The binder covers a largely hydrophobic surface on a CRAL-TRIO domain-containing protein from Marinimicrobia bacterium, formed mainly by two helical stretches and edged with charged residues. It is a 92-residue minibinder with three helices, the first two joined by a long acidic loop.

Target sequence: MFAEFNIDNFPIVIVTFSESIHYEEEFNQFLVYWLTLYNNKDDFSFIFDTRNMKNIPFKYAIKMTLFIKSLRKQPYHYLQKSLILVNDNTIKRLLDFVFTLQSPVAPVYLWLTEEDNKDILIETINQVTRVNLYENMIYIKPNSSLIPFL

Starting binder: DEEEEEEKVSKEEQKLLDFLEAFGLDEFVDDDDDDDDDDDDVKEFLELVFQKIKKSGISKESAKKILKMLKKIFGKKKGVRGLLNKYLKEFE

Predicted structure:
């Protein structure tokens, strides 16, 4: 399983990624699960823990870019913000590439961290704003306000 | 003269150039045993890149550099190569 979704702390959804994608179906299941969160019609935020990811084929960056484009065309989305945990520059550069081509639909905070305490991660995503960034954190601006309150 | 034109590369376009240099040759040289939908995804992706280049205001030389790198990465497929050649002609 490429992505494991943990909804125990809803509206904070924690997604933990495995080291690699062995089958394209694993990536597709990640996107399908993302879309199923919209069926709840409740606002939510993501913590994406990418720190185990290595050597992701570039075709998945393409697929992610196009997925974000498709999300932008939705008449409505519930995602308020995302906190993305990274531990090196490779995944950060991949994400920078994706977001350069297709800005996120909601604010994104990239955080270079070794923090593993779930309560601290949840507190962090609840506290971060564009002007209140933690050390080693980068704000990525959404291109349009699909959620008027962000 | 070429050094002066590099001063005009936007920070966003430099990120794209850096990424393509880091990933371009090794990650995309694989066999073509995927579905035909990969060609459509690649073409849609390349259209996004092309529109970003046109909106960015970067120099013609930087635009050509990016498109030539994309051609190295994706140009094994005849339809994709033709599209990239069309894009390159817009900067000549």
């Amino acid at each position: 399983m490429f992505a494991e979704f943990n909804i125990d702390n809803f509206p904070i959804v924690i997604v933990t990624f495995s080291e690699s994608i062995h089958y394209e179906e694993e990536f597709n299941q990640f996107l399908v699960y993302w879309l199923t969160l919209y069926n709840n019609k409740d606002d939510f935020s993501f913590i994406f823990d990418t720190r185990n990811m290595k050597n992701i084929p570039f075709k998945y960056a393409i697929k992610m870019t196009l997925f974000i484009k498709s999300l932008r065309k939705q008449p409505y989305h519930y995602l308020q913000k995302s906190l993305i945990l990274v531990n090196d520059n490779t995944i950060k550069r991949l994400l920078d590439f994706v977001f350069t081509l297709q800005s996120p639909v909601a604010p994104v905070y990239l955080w270079l961290t070794e923090e593993d305490n779930k309560d601290i991660l949840i507190e962090t995503i609840n506290q971060v704003t564009r002007v209140n960034l933690y050390e080693n954190m980068i704000y990525i601006k959404p291109n349009s306000s699909l959620i008027p309150f962000l | 003269d070429e050094e002066e034109e590099e001063e005009k590369v936007s920070k966003e376009e430099q990120k794209l150039l850096d990424f393509l240099e880091a990933f371009g040759l090794d990650e995309f040289v694989d066999d073509d045993d995927d579905d035909d939908d990969d060609d459509d995804d690649v073409k849609e992706f390349l259209e996004l890149v092309f529109q970003k280049i046109k909106k960015s205001g970067i120099s013609k030389e930087s635009a050509k550099k990016i498109l030539k790198m994309l051609k190295k990465i994706f140009g094994k497929k005849k339809g994709v190569r033709g599209l990239l050649n069309k894009y390159l002609k817009e900067f000549e």

All structures and binding effects are computed, and none is measured. Each design is made from, and compared with, the best one so far, called the template. Mutated positions always belong to the binder.

The first design has valine in place of Ala22, a helix 1 residue with no stable target contact, and leucine in place of Phe74, which lies in helix 3 against target Phe58 and Ile62. Predicted affinity rises sharply, and the design becomes the template. Leu74 keeps both partners, and Val22 grazes target Arg93. Binder Glu12 and Leu16 now reach target Thr100, and binder Lys15 reaches target Asp96, while binder Phe28 leaves target Phe58. The smaller leucine may let helix 1 settle closer, although neither mutation is tested alone.

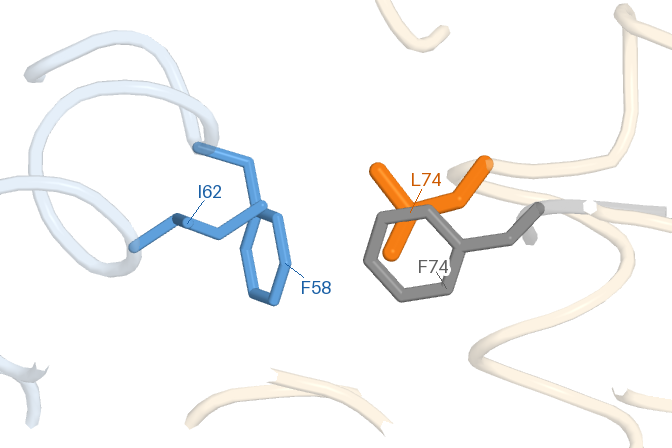
Leucine in place of Phe74 beside target Phe58 and Ile62, with the old side chain gray, the new one orange and target residues blue. These views use one predicted model apiece and draw its polar contacts as dashes; the discussion ignores those that don't recur across predictions.

Next, leucine in place of Asp18, which brushes target Arg93 from helix 1, accompanies isoleucine in place of Leu70, which rests on target Phe58 from helix 3. The pair is predicted to be strongly deleterious. Neither new residue holds a contact, and helix 1 loses its contacts with target Asp96 and some of those around Thr100 and Leu101. Isoleucine branches nearer the backbone and may fail to reach Phe58; losing a negative charge near Arg93 could also matter.

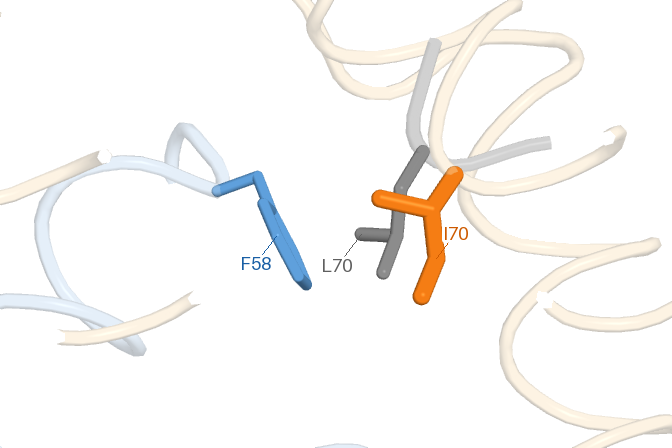
Isoleucine in place of Leu70, with target Phe58.

The third design carries glutamate in place of Asp32, a loop residue away from the target, and valine in place of Phe45. From helix 2, this phenylalanine touches target Phe58, Ile62, Thr65, Phe97 and Leu101. The design scores far below the template, and no reliable complex is predicted. Valine is probably too short to replace a ring that spans both target stretches.

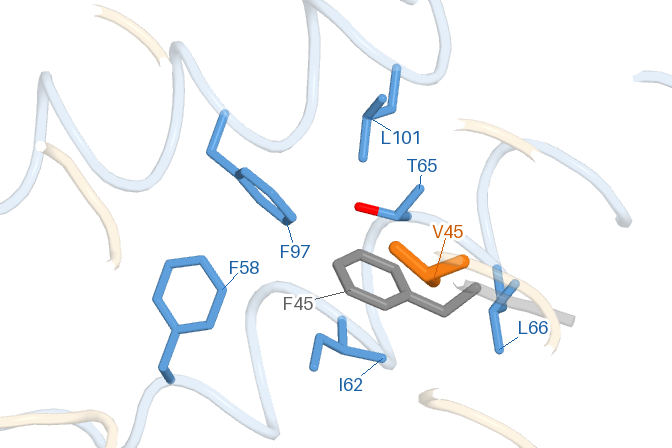
Valine in place of Phe45, among target Phe58, Ile62, Thr65, Leu66, Phe97 and Leu101.

Valine in place of Phe45 recurs with lysine in place of Phe28, a loop residue without a steady partner in this template. Predicted affinity falls steeply. Lys28 makes no lasting contact, while Val45 touches target Ile62, Thr65 and Leu66 but misses Phe58, Phe97 and Leu101. Binder Leu16, Phe19 and Leu20 also shed contacts, suggesting that the ring supports the packing of helix 1.

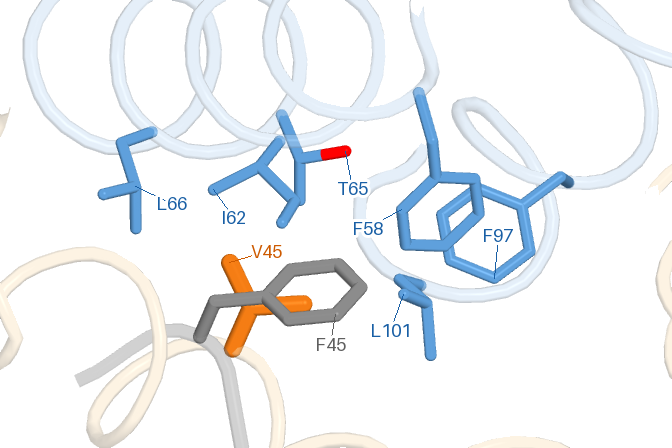
Valine in place of Phe45 in the fourth design, with target Phe58, Ile62, Thr65, Leu66, Phe97 and Leu101.

The fifth design puts methionine in place of both Phe45 and Leu48, a helix 2 neighbor lying against target Lys69. A large deleterious effect is predicted. Met48 keeps Lys69 and adds target Leu101, but Met45 retains only Ile62 and Leu101, and helix 1 again loosens. A flexible chain appears to fill this site less well than a broad ring.

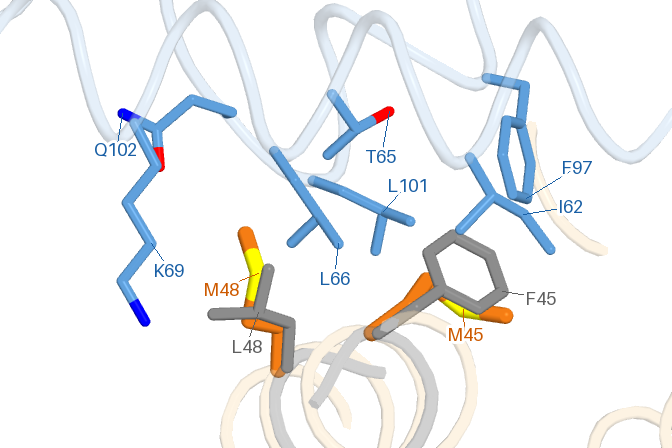
Methionine in place of Phe45 and Leu48, with target Ile62, Thr65, Leu66, Lys69, Phe97, Leu101 and Gln102.

Glutamine in place of Asp36, a loop residue with no regular contact, is combined with tryptophan in place of Ile73, which meets target Phe58 from helix 3. This design scores well below the template. Its placement on the target is uncertain, perhaps because the bulky indole crowds the binder residues gathered around Phe58.

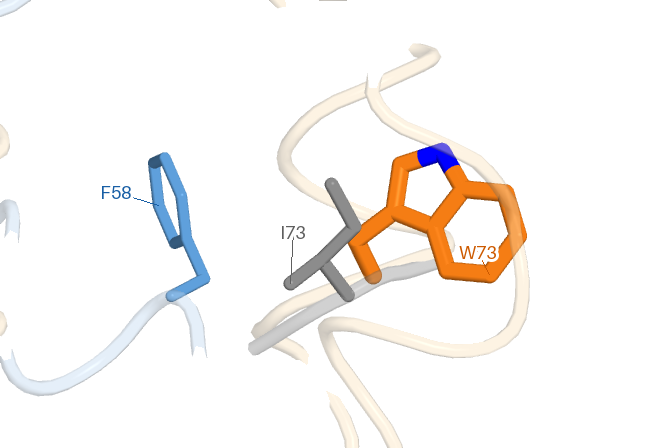
Tryptophan in place of Ile73, beside target Phe58.

The seventh design has methionine in place of Val29, a loop residue clear of the target, and isoleucine in place of Leu48, which touches target Lys69. The combination is predicted to be beneficial and is carried forward. Met29 stays out of the interface, whereas Ile48 trades Lys69 for target Thr65 and Leu101. Its branch may turn nonpolar surface toward the hydrophobic center, though Met29 could contribute indirectly.

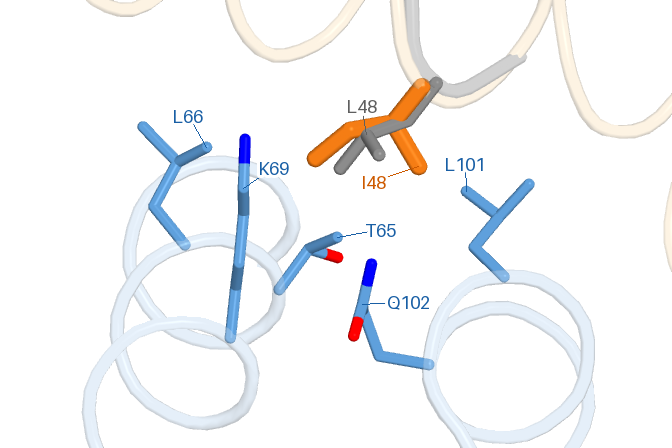
Isoleucine in place of Leu48, with target Thr65, Leu66, Lys69, Leu101 and Gln102.

Isoleucine in place of Phe19 then comes with lysine in place of Glu27. The helix 1 ring contacts target Phe58, Ala61, Arg93, Leu94 and Phe97, while the loop glutamate has no settled partner. Predicted affinity falls markedly. Ile19 touches only target Asp96 and Phe97, and Lys27 remains free. Binder Leu16, Leu20 and Lys52 lose contacts as well. New interactions, including a salt bridge from binder Asp41 to target Lys63, apparently cannot offset the loss of a ring bridging the two stretches.

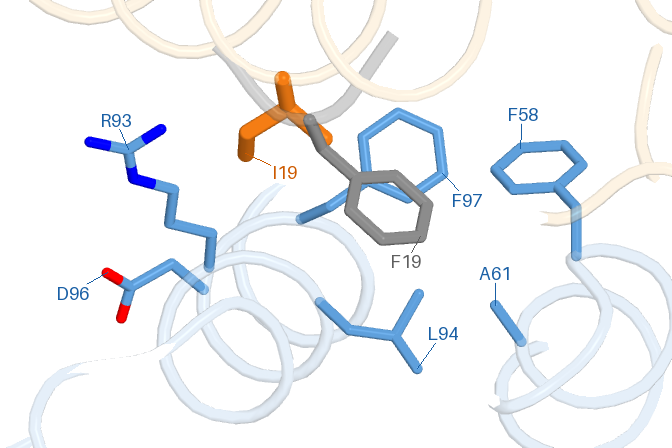
Isoleucine in place of Phe19, among target Phe58, Ala61, Arg93, Leu94, Asp96 and Phe97.

The ninth design has tyrosine in place of Leu16, which sits in helix 1 against target Phe97, Thr100 and Leu101, and leucine in place of Asp41, which adjoins target Leu66 from helix 2. These mutations are predicted to be highly deleterious, and no dependable binding arrangement emerges. Tyrosine may be too large here, or the aspartate may help stabilize the start of its helix.

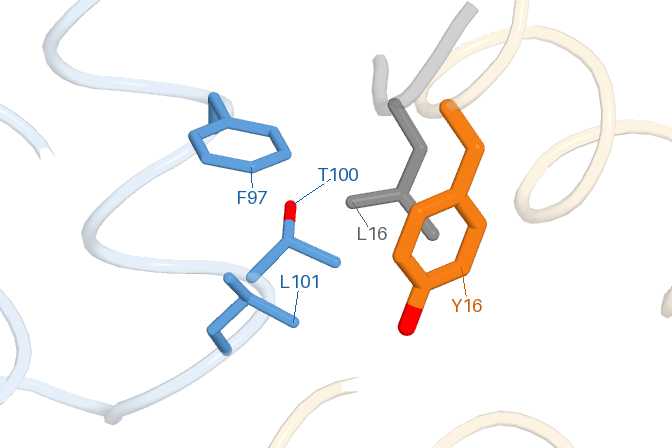
Tyrosine in place of Leu16, with target Phe97, Thr100 and Leu101.

Within helix 1, isoleucine in place of Leu17, which has no stable target contact, is paired with methionine in place of Phe23, which lies on target Pro57 and Phe58. The design scores above the template and replaces it. Ile17 stays off the target, and Met23 keeps both partners. Binder Asp38 is also no longer close to target Glu24. Relief of this like-charge repulsion, or a more adaptable fit by methionine, may account for the gain.

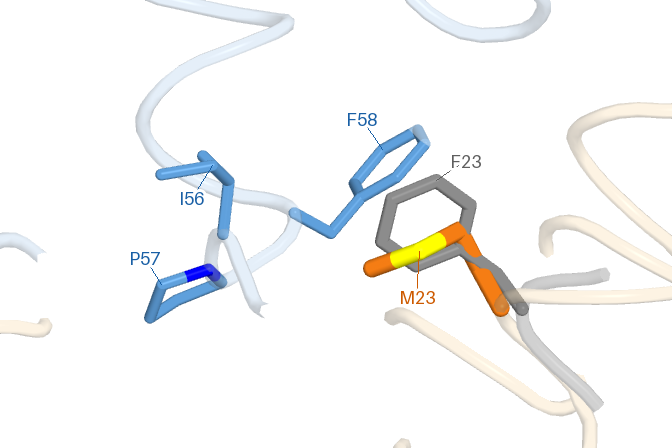
Methionine in place of Phe23, with target Ile56, Pro57 and Phe58.

Tyrosine in place of Leu16 returns alongside histidine in place of Phe28. In this template the leucine still meets target Phe97, Thr100 and Leu101, and the loop phenylalanine touches target Asn55. Predicted affinity falls. Tyr16 preserves the leucine's contacts, so the ring can be accommodated, but His28 lets go of Asn55. Binder Lys52 loses target Thr100, and binder Asp38 again approaches target Glu24. Either mutation could cause these shifts.

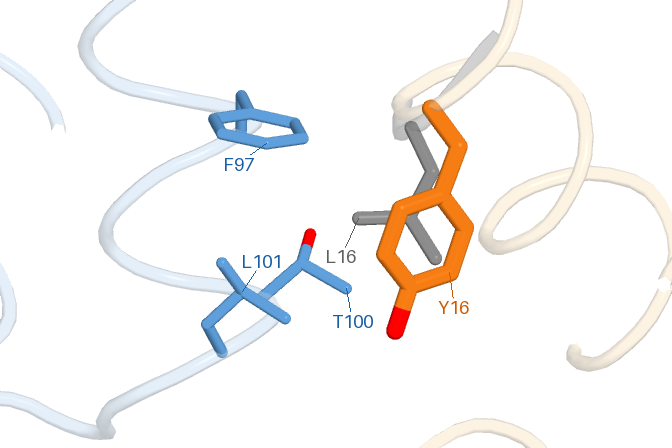
Tyrosine in place of Leu16 in the eleventh design, beside target Phe97, Thr100 and Leu101.

The twelfth design introduces tyrosine in place of Leu20, which contacts target Phe58 and Phe97 from helix 1, and phenylalanine in place of Asp41, next to target Leu66. It scores far below the template, with no well-defined position on the target. Tyrosine may overfill the space by the target's rings, and this is again a design with a hydrophobic residue replacing the aspartate.

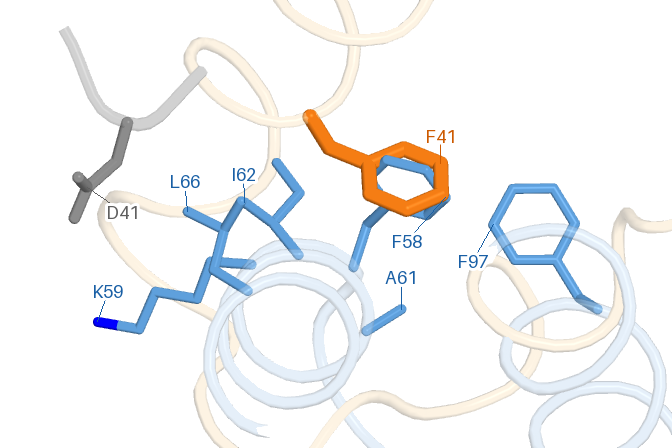
Phenylalanine in place of Asp41, laid onto the earlier design's pose, with target Phe58, Lys59, Ala61, Ile62, Leu66 and Phe97.

In helix 2, methionine in place of Val42, which only skims target Ile62, joins tyrosine in place of Phe45, the ring spanning target Phe58, Ile62, Thr65, Phe97 and Leu101. The predicted effect is severely deleterious, and the complex cannot be modelled with confidence. Burying a hydroxyl in so nonpolar a site is probably costly, although the longer Met42 could also interfere.

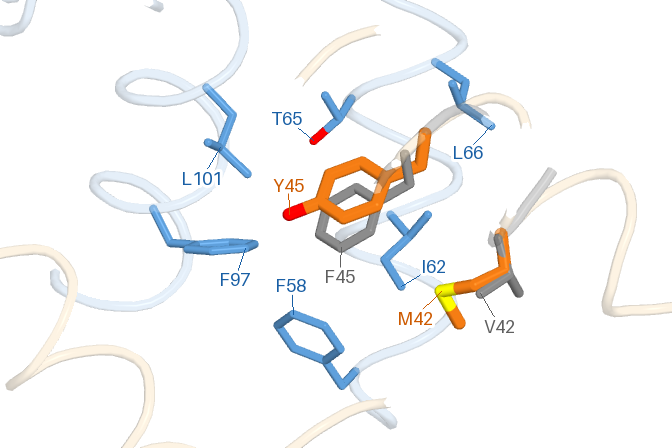
Tyrosine in place of Phe45 and methionine in place of Val42, with target Phe58, Ile62, Thr65, Leu66, Phe97 and Leu101.

Another design combines glutamate in place of Asp30, a loop residue with no persistent contact, and valine in place of Phe45, whose partners are unchanged. Predicted affinity falls a long way, and the binder finds no reliable placement. The same result with different accompanying loop mutations points to the missing ring as the likely cause.

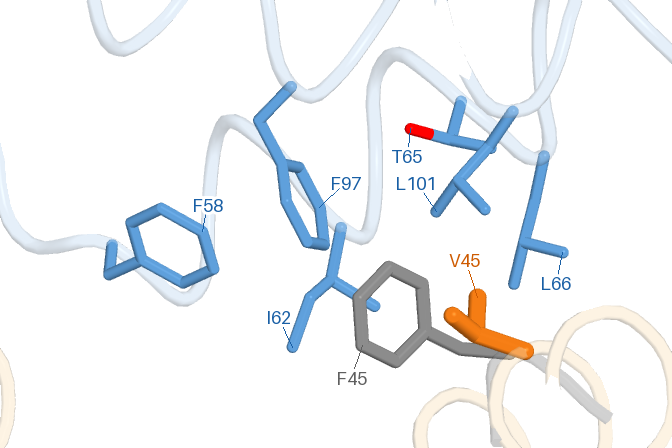
Valine in place of Phe45 in the fourteenth design, among target Phe58, Ile62, Thr65, Leu66, Phe97 and Leu101.

The fifteenth design has serine in place of Asp33, a loop residue lightly touching target Lys59, and asparagine in place of Leu70, which rests on target Phe58. It is predicted to be strongly deleterious and yields no trustworthy complex. A polar amide is likely a poor partner for Phe58, and serine also removes a favorable charge near Lys59.

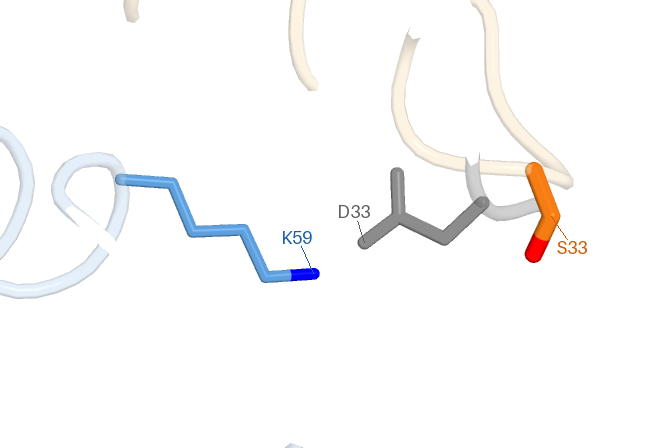
Serine in place of Asp33, beside target Lys59.

The best design overall is the tenth, which carries Ile17, Val22, Met23, Met29, Ile48 and Leu74. It scores far above the starting binder, and its interface is predicted with confidence.

Final binder: DEEEEEEKVSKEEQKLIDFLEVMGLDEFMDDDDDDDDDDDDVKEFLEIVFQKIKKSGISKESAKKILKMLKKILGKKKGVRGLLNKYLKEFE

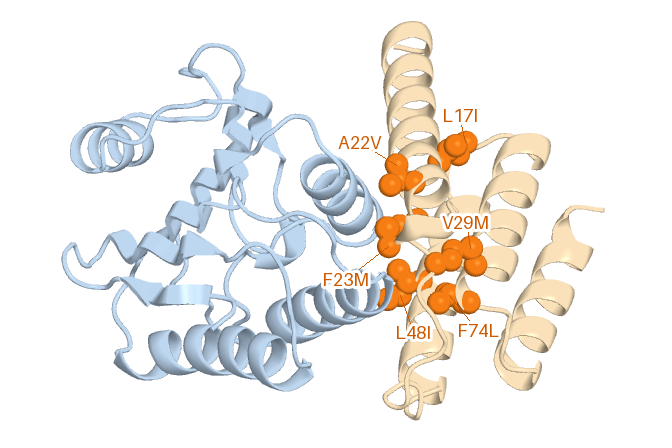
The final complex, with the target pale blue, the binder pale orange and side chains that differ from the start as orange spheres.

The predictions favor a binder that anchors phenylalanines at positions 19 and 45, each reaching both target Phe58 and Phe97. Around them, they favor nonpolar side chains of moderate size: Leu20, Met23, Leu70, Ile73 and Leu74 surrounding target Phe58, and Leu16 and Val49 against target Leu101. Isoleucine appears to suit position 48, although its contacts are not among those of the final model. At the rim, the favored design keeps Asp41 beside target Leu66 and a salt bridge from Glu44 to target Lys69.

Because mutations come in pairs, individual preferences remain inferences. The predictions argue against shrinking either anchor, adding a hydroxyl at position 45, placing large aromatics at 16, 20 or 73, using isoleucine or asparagine at 70, and making 41 hydrophobic. They also suggest keeping the binder's acidic loop away from target Glu24.